# Minibinder mutations against a winged helix DNA-binding protein

The target is a winged helix DNA-binding protein from Acidobacteriota.

Target sequence: MPKKTLDPLPSAAFQILLALVDGDSHGYAIMRHVAEQTAGRMRLGPGTLYSSIQSLLEAGLIEEMERESEERRRFYRLTSAGRRCVRDEIERLEELVRVARSKKRLLEGEYV

Starting binder: MKLEEIKKEARKEFKKLFKGSKKGKNYEEILIDLLEALEEEDVDEIEEDLLYFKDELDKKFRKFLISVLKKAKQ

Modelled complex:
Amino acid sequence: MPKKTLDPLPSAAFQILLALVDGDSHGYAIMRHVAEQTAGRMRLGPGTLYSSIQSLLEAGLIEEMERESEERRRFYRLTSAGRRCVRDEIERLEELVRVARSKKRLLEGEYV
Amino acid sequence: MKLEEIKKEARKEFKKLFKGSKKGKNYEEILIDLLEALEEEDVDEIEEDLLYFKDELDKKFRKFLISVLKKAKQ
């Protein structure tokens, strides 16, 4: 059965995946990490965070790690598909920035 | 009250208050994550995060989480 994919990748999902590049983590820590890595521009609330985590799990981009008991918090890590997804998104963003910069010079060229 | 007692009481009360809830599994994950964060984070910071996002959570569940944090401050 093919795994669910997120297309296009929502901004919240990308930030969660990025946070997990730094290491396996749990929900509250991911929330704090996303706020830090975006300099406060994105703050994920608990509802949005956990629904996003569920979508990522269903898409096969992250997986839940084994835990010692059901009373312990769940840790998540990137899958191989998740790592590829992050790389592909970085490449897409780099190309967009490159194109935008070339047009910025044209916009500025008329100023005297 | 010791933190482990607060955690056990909170889980017991959660089951009573939210038995059969459609969102019960996600709420339980939020609760567990919050209870363990109390071991590592400033309770005031956790409360501020919770209040900042007041509209994302059901009012009953938000009030429950706040009550747990108040016990942890004592």

Every structure and outcome here is computed, so a change in binding is a prediction and not a measurement.

## Round 1: E29D

E29D leaves the prediction essentially unchanged, and the starting design stays. In the binder's second helix, E29 forms salt bridges with target R67 and R74. The shorter aspartate keeps R74, loses R67 and touches target Y50, so either acid seems to serve.

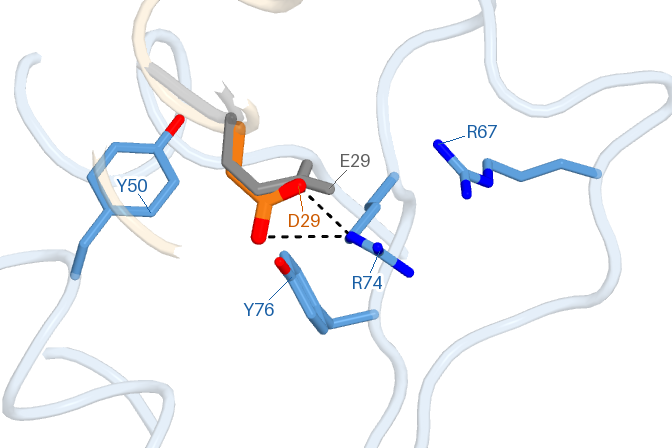
E29D beside target Y50, R67, R74 and Y76, with the old side chain gray, the new one orange and target residues blue. Dashes in these pictures mark polar contacts in a single prediction; only those that persist from model to model count as bonds in the text.

## Round 2: N26F/I30M

N26F/I30M, both in the second helix, is predicted to stabilize the complex and becomes the best design so far. N26 has no steady partner, whereas F26 lies against target Y50 and S51. M30 keeps isoleucine's contacts with target P46 and Y50 and also reaches Y28. Both plausibly cover more of this ring-rich surface, though their contributions cannot be separated. Binder E29 also trades its salt bridge with target R67 for a hydrogen bond to Y76.

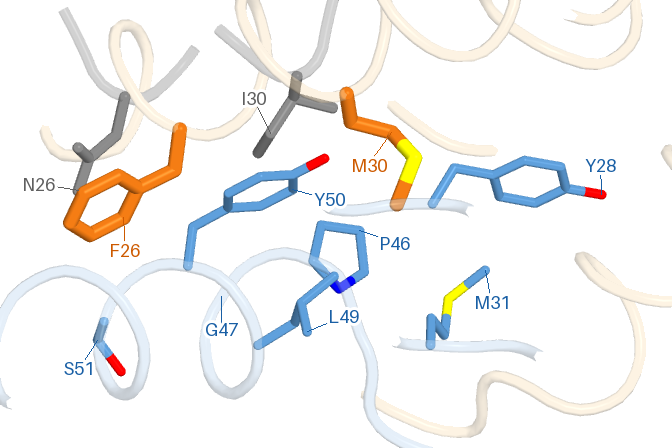
N26F/I30M with target Y28, P46, Y50 and S51.

## Round 3: E29K

E29K underperforms in silico and is dropped. The glutamate rests against target Y50 and R74 and hydrogen bonds to Y76. Lysine stays by R74 but bonds to target Q54 instead. Losing the Y76 bond and placing a positive charge near an arginine are likely costs.

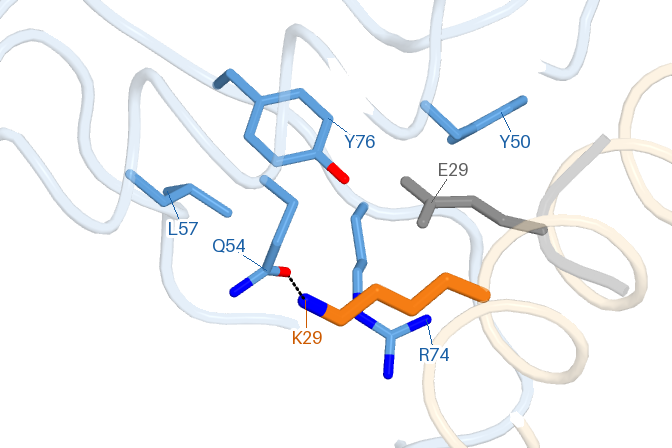
E29K near target Y50, Q54, R74 and Y76.

## Round 4: E47L

With E47L, in the binder's third helix, the design comes out behind in the prediction and is set aside. Neither side chain holds a steady target contact. Elsewhere, binder F26 loses target Y50 and S51, but the contacts do not show why this mutation would cause that.

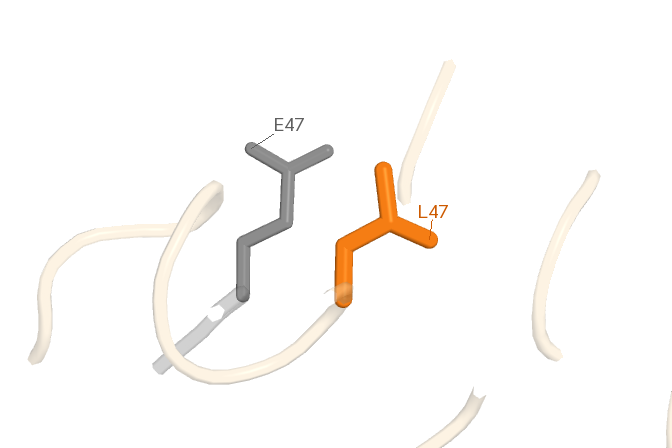
E47L, with no target residue close enough to draw.

## Round 5: Y52F/F61V

Y52F/F61V gives a predicted loss, and neither mutation is kept. In the third helix, F52 lies against target R43 just as tyrosine does. In the fourth, F61 touches target P46, while the smaller valine has no lasting contact. That makes F61V the likelier culprit, although the pair does not isolate it.

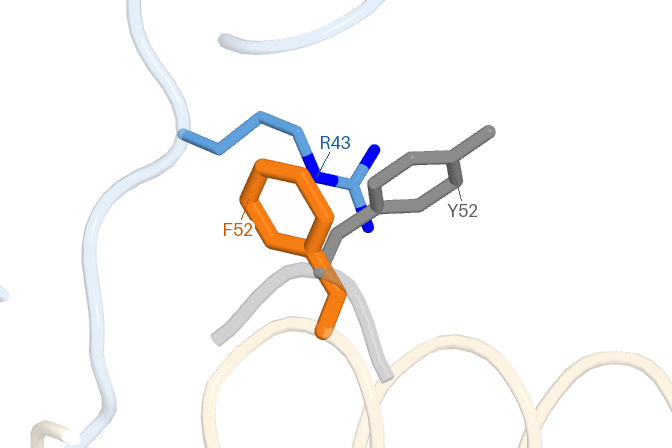
Y52F next to target R43.

## Round 6: E29K/L57K

E29K/L57K is predicted to destabilize the complex and is discarded. K29 remains against target Y50 and R74, but gives up the Y76 hydrogen bond and brings like charges together at R74. Position 57, in a binder loop, has no steady contact as either leucine or lysine here. Since E29K also loses alone, it could account for the result.

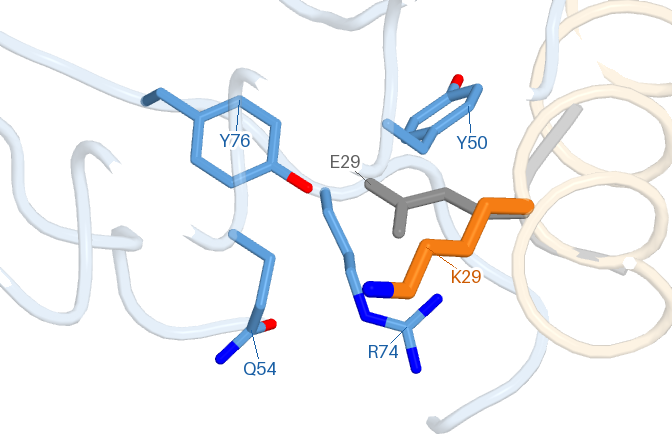
E29K with target Y50, Q54, R74 and Y76.

## Round 7: F61Y

F61Y comes out behind in the prediction, so phenylalanine stays. Tyrosine adds only a hydroxyl, yet the contact with target P46 disappears, and binder F26 and F53 lose target S51 and M31, respectively. Together with the valine variant, this suggests that a large, fully nonpolar side chain suits the position.

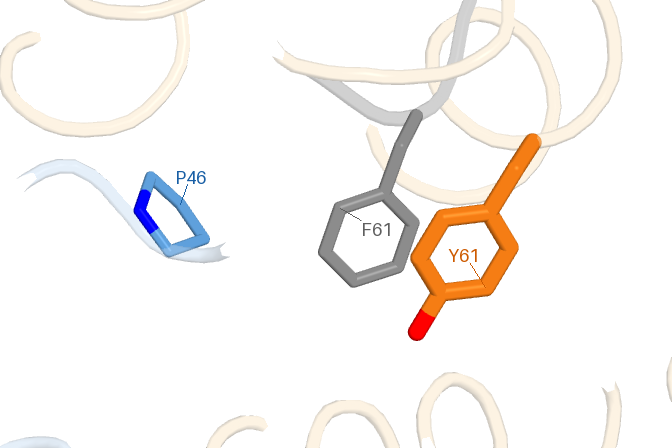
F61Y beside target P46.

## Round 8: L34E

L34E, in the second helix, underperforms in silico and is not carried forward. Leucine has no steady target contact, while glutamate touches and hydrogen bonds to target Y28. However, the binder shifts: its F26 leaves target S51, and its E29 leaves Y50 and R74. The new bond apparently does not pay for that rearrangement.

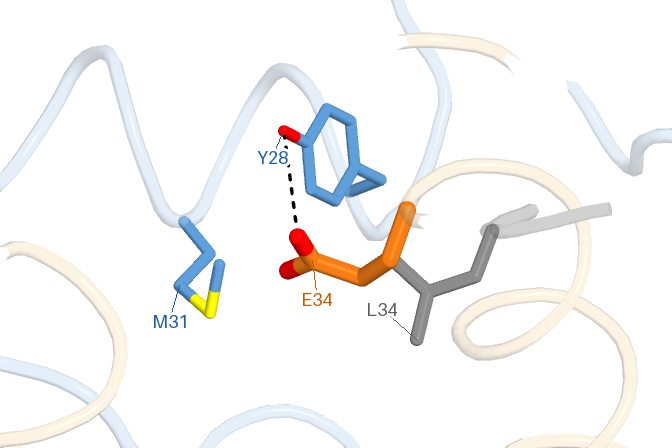
L34E near target Y28 and M31.

## Round 9: M30I/E40R

The prediction for M30I/E40R is a loss, so both are dropped. Returning to isoleucine keeps target P46 and Y50 but gives up Y28. Farther along the second helix, R40 replaces a salt bridge to target R73 with a pairing of like charges. Either change could be responsible.

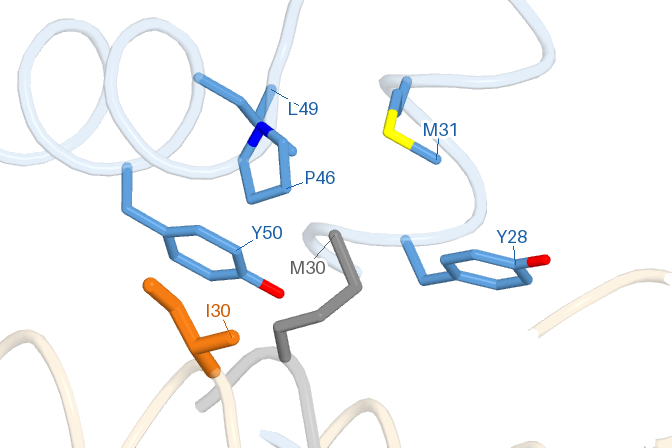
M30I among target Y28, M31, P46 and Y50.

## Round 10: D55E

D55E, in the third helix, outperforms in silico and becomes the best design so far. Aspartate only grazes target T48, and glutamate has no steady partner, so the site itself does not explain the gain. Any benefit may be indirect: binder D33 now touches target R73, binder E36 hydrogen bonds to that arginine's backbone, and binder F53 reaches target A35.

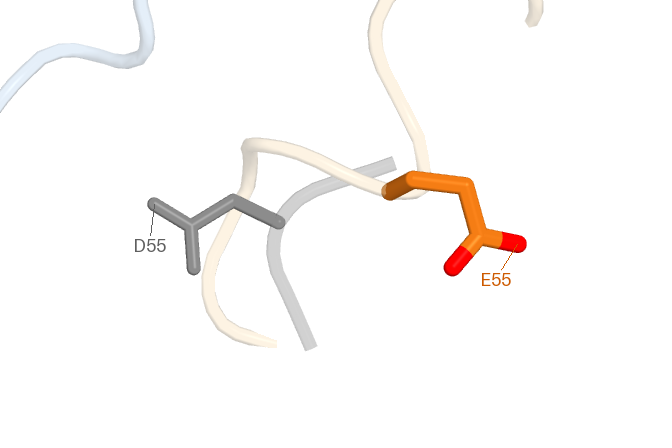
D55E, with the old binder laid onto the new pose and no target residue close enough to draw.

## Round 11: D33I

D33I brings a large predicted loss and is rejected. From the second helix, D33 hydrogen bonds to the backbone of target G27 and Y28 and to Y50, while touching H26 and R73. A small carboxylate is well suited to accepting such bonds, and an isoleucine side chain can form none. The mutant cannot be placed reliably on the target, which suggests that this network anchors the binder.

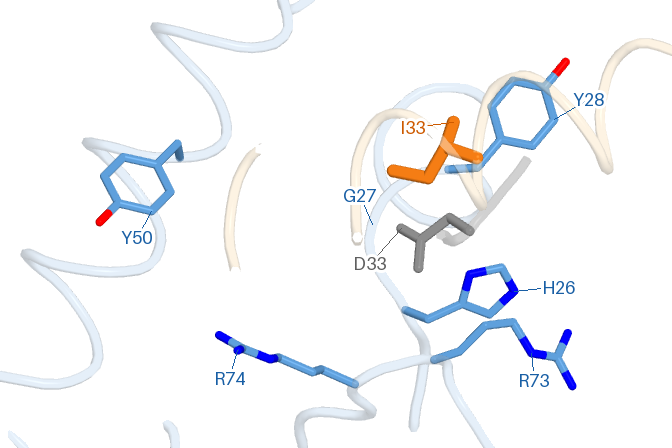
D33I with target H26, G27, Y28 and Y50.

## Round 12: E29K

E29K, now in the design carrying D55E, is predicted to destabilize the complex severely and is again dropped. It removes the glutamate that lies against target Y50 and R74 and bonds to Y76, and no trustworthy arrangement emerges to show what lysine does instead. The direction fits charge repulsion, but the contacts do not explain the larger penalty.

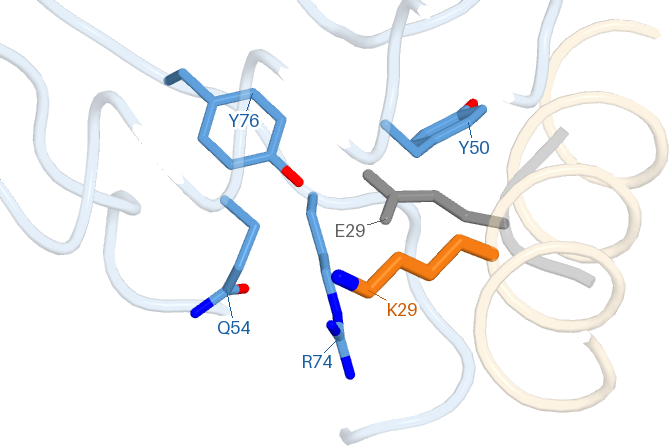
E29K alongside target Y50, Q54, R74 and Y76.

## Round 13: M30E/D49A

M30E/D49A comes out far behind in the prediction and is discarded. M30 sits among target Y28, M31, P46 and Y50, a largely nonpolar patch where a charge would probably be costly. D49, in the third helix, hydrogen bonds to target Y28 and forms a salt bridge with R32, neither of which alanine's methyl group can do. The mutant's placement is too uncertain to interpret, and the blame cannot be divided.

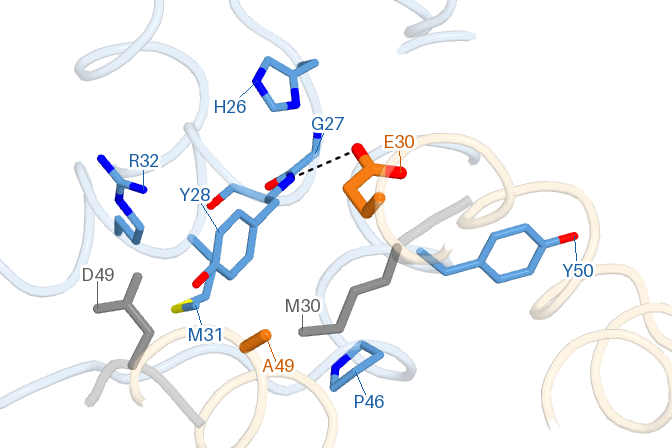
M30E/D49A with target Y28, M31, R32, P46 and Y50.

## Round 14: L34I

L34I yields a predicted gain and is carried forward in the best design so far. Isoleucine settles against target Y28, where leucine makes no steady contact. Glutamate also reaches that tyrosine in round 8, so touching it is not enough. The advantage probably lies in adding a nonpolar contact without disturbing the rest of the interface.

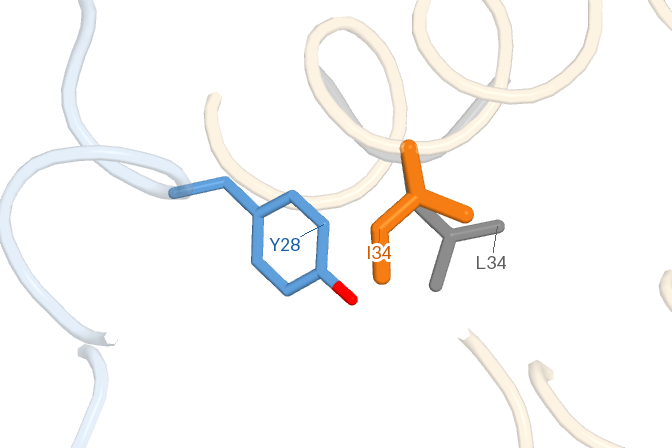
L34I beside target Y28.

## Round 15: E36F/Y52I

E36F/Y52I comes out ahead in the prediction and becomes the best design so far. In the second helix, E36 forms salt bridges with target R72 and R73 and a hydrogen bond to the R73 backbone. F36 gives those up but still lies against both arginines, whose long chains and flat charged ends can pair well with an aromatic ring. I52 replaces tyrosine's contact with target R43 with a hydrogen bond from its own backbone. Neither mutation is tested alone, so the gain belongs to the pair.

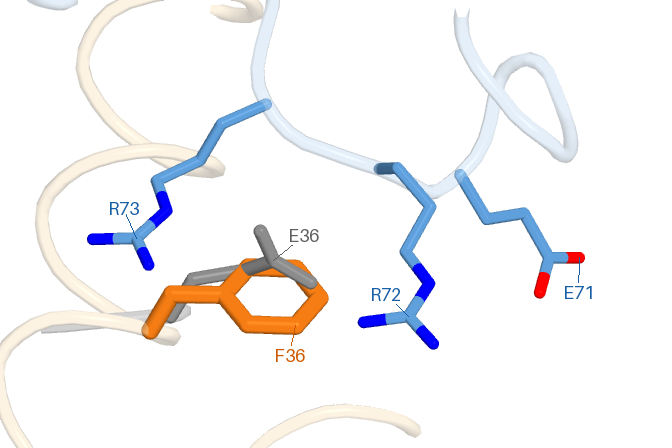
E36F next to target E71, R72 and R73.

## Round 16: L57V

L57V underperforms in silico, and leucine stays. In the best design so far, this loop residue rests against target P46, which the shorter valine only brushes. Neighboring binder E56 also loses its salt bridge to target R43. Leucine's extra reach seems useful in this arrangement.

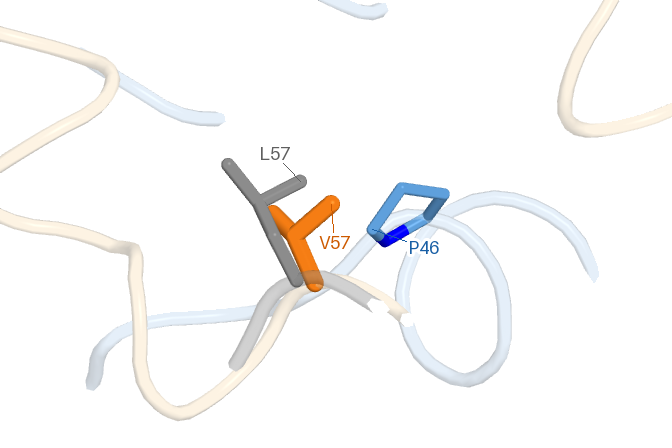
L57V near target P46.

## Round 17: D33M/E56Q

D33M/E56Q is predicted to destabilize the complex greatly and is not kept. Methionine cannot reproduce aspartate's hydrogen bonds to target G27, Y28 and Y50, and glutamine in the third helix removes the charge that pairs with target R43. No dependable model of the complex results. Round 11 makes position 33 the main suspect, though E56Q may contribute.

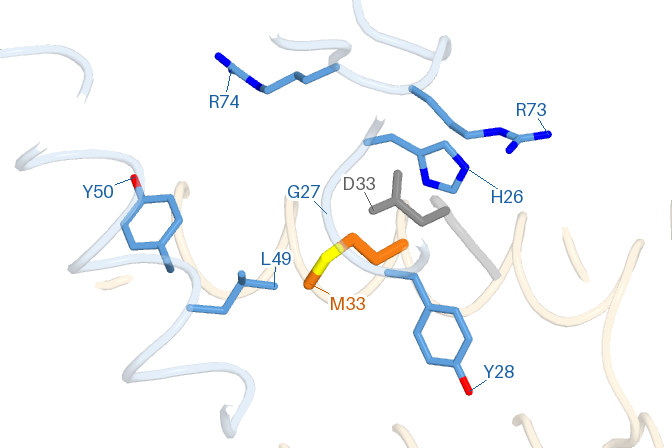
D33M with target H26, G27, Y28 and Y50.

## The final design

The best design overall comes from round 15 and carries N26F/I30M/L34I/E36F/Y52I/D55E. It far outperforms the starting binder in silico, and its interface is predicted with confidence.

Final binder: MKLEEIKKEARKEFKKLFKGSKKGKFYEEMLIDILFALEEEDVDEIEEDLLIFKEELDKKFRKFLISVLKKAKQ

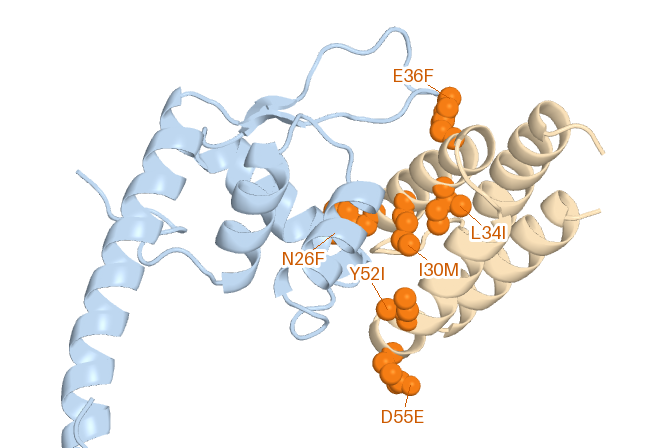
The final complex, with the target pale blue, the binder pale orange and side chains that differ from the start as orange spheres.

## What this target wants from a binder

The predictions favor an interface carried mainly by the binder's second and third helices and anchored by D33, which hydrogen bonds to target Y50 and the backbone of G27 and Y28. Around it they favor nonpolar side chains: binder F26 at target Y50 and S51, M30 between Y28 and P46, I34 at Y28, and L57 at P46. Phenylalanine is also preferred at binder position 61, although it has no steady target contact in the final model.

Near the target's arginines, the favored designs keep binder E29 by R74 (aspartate does about as well in the starting design), E40 by R73, D49 by R32 and E56 by R43. Support for the last three comes only from paired mutations. Not every salt bridge is needed, since F36 against target R72 and R73 is favored in combination with I52. Binder E55 is favored too, without a direct contact to explain it.

Above all, the predictions argue against a nonpolar residue at binder position 33 and a lysine at 29. They also disfavor glutamate at 34, a shorter side chain at 57 and, less certainly, a charge at 30 or an arginine at 40. Even positions without target contacts deserve care, as the predicted loss with E47L shows.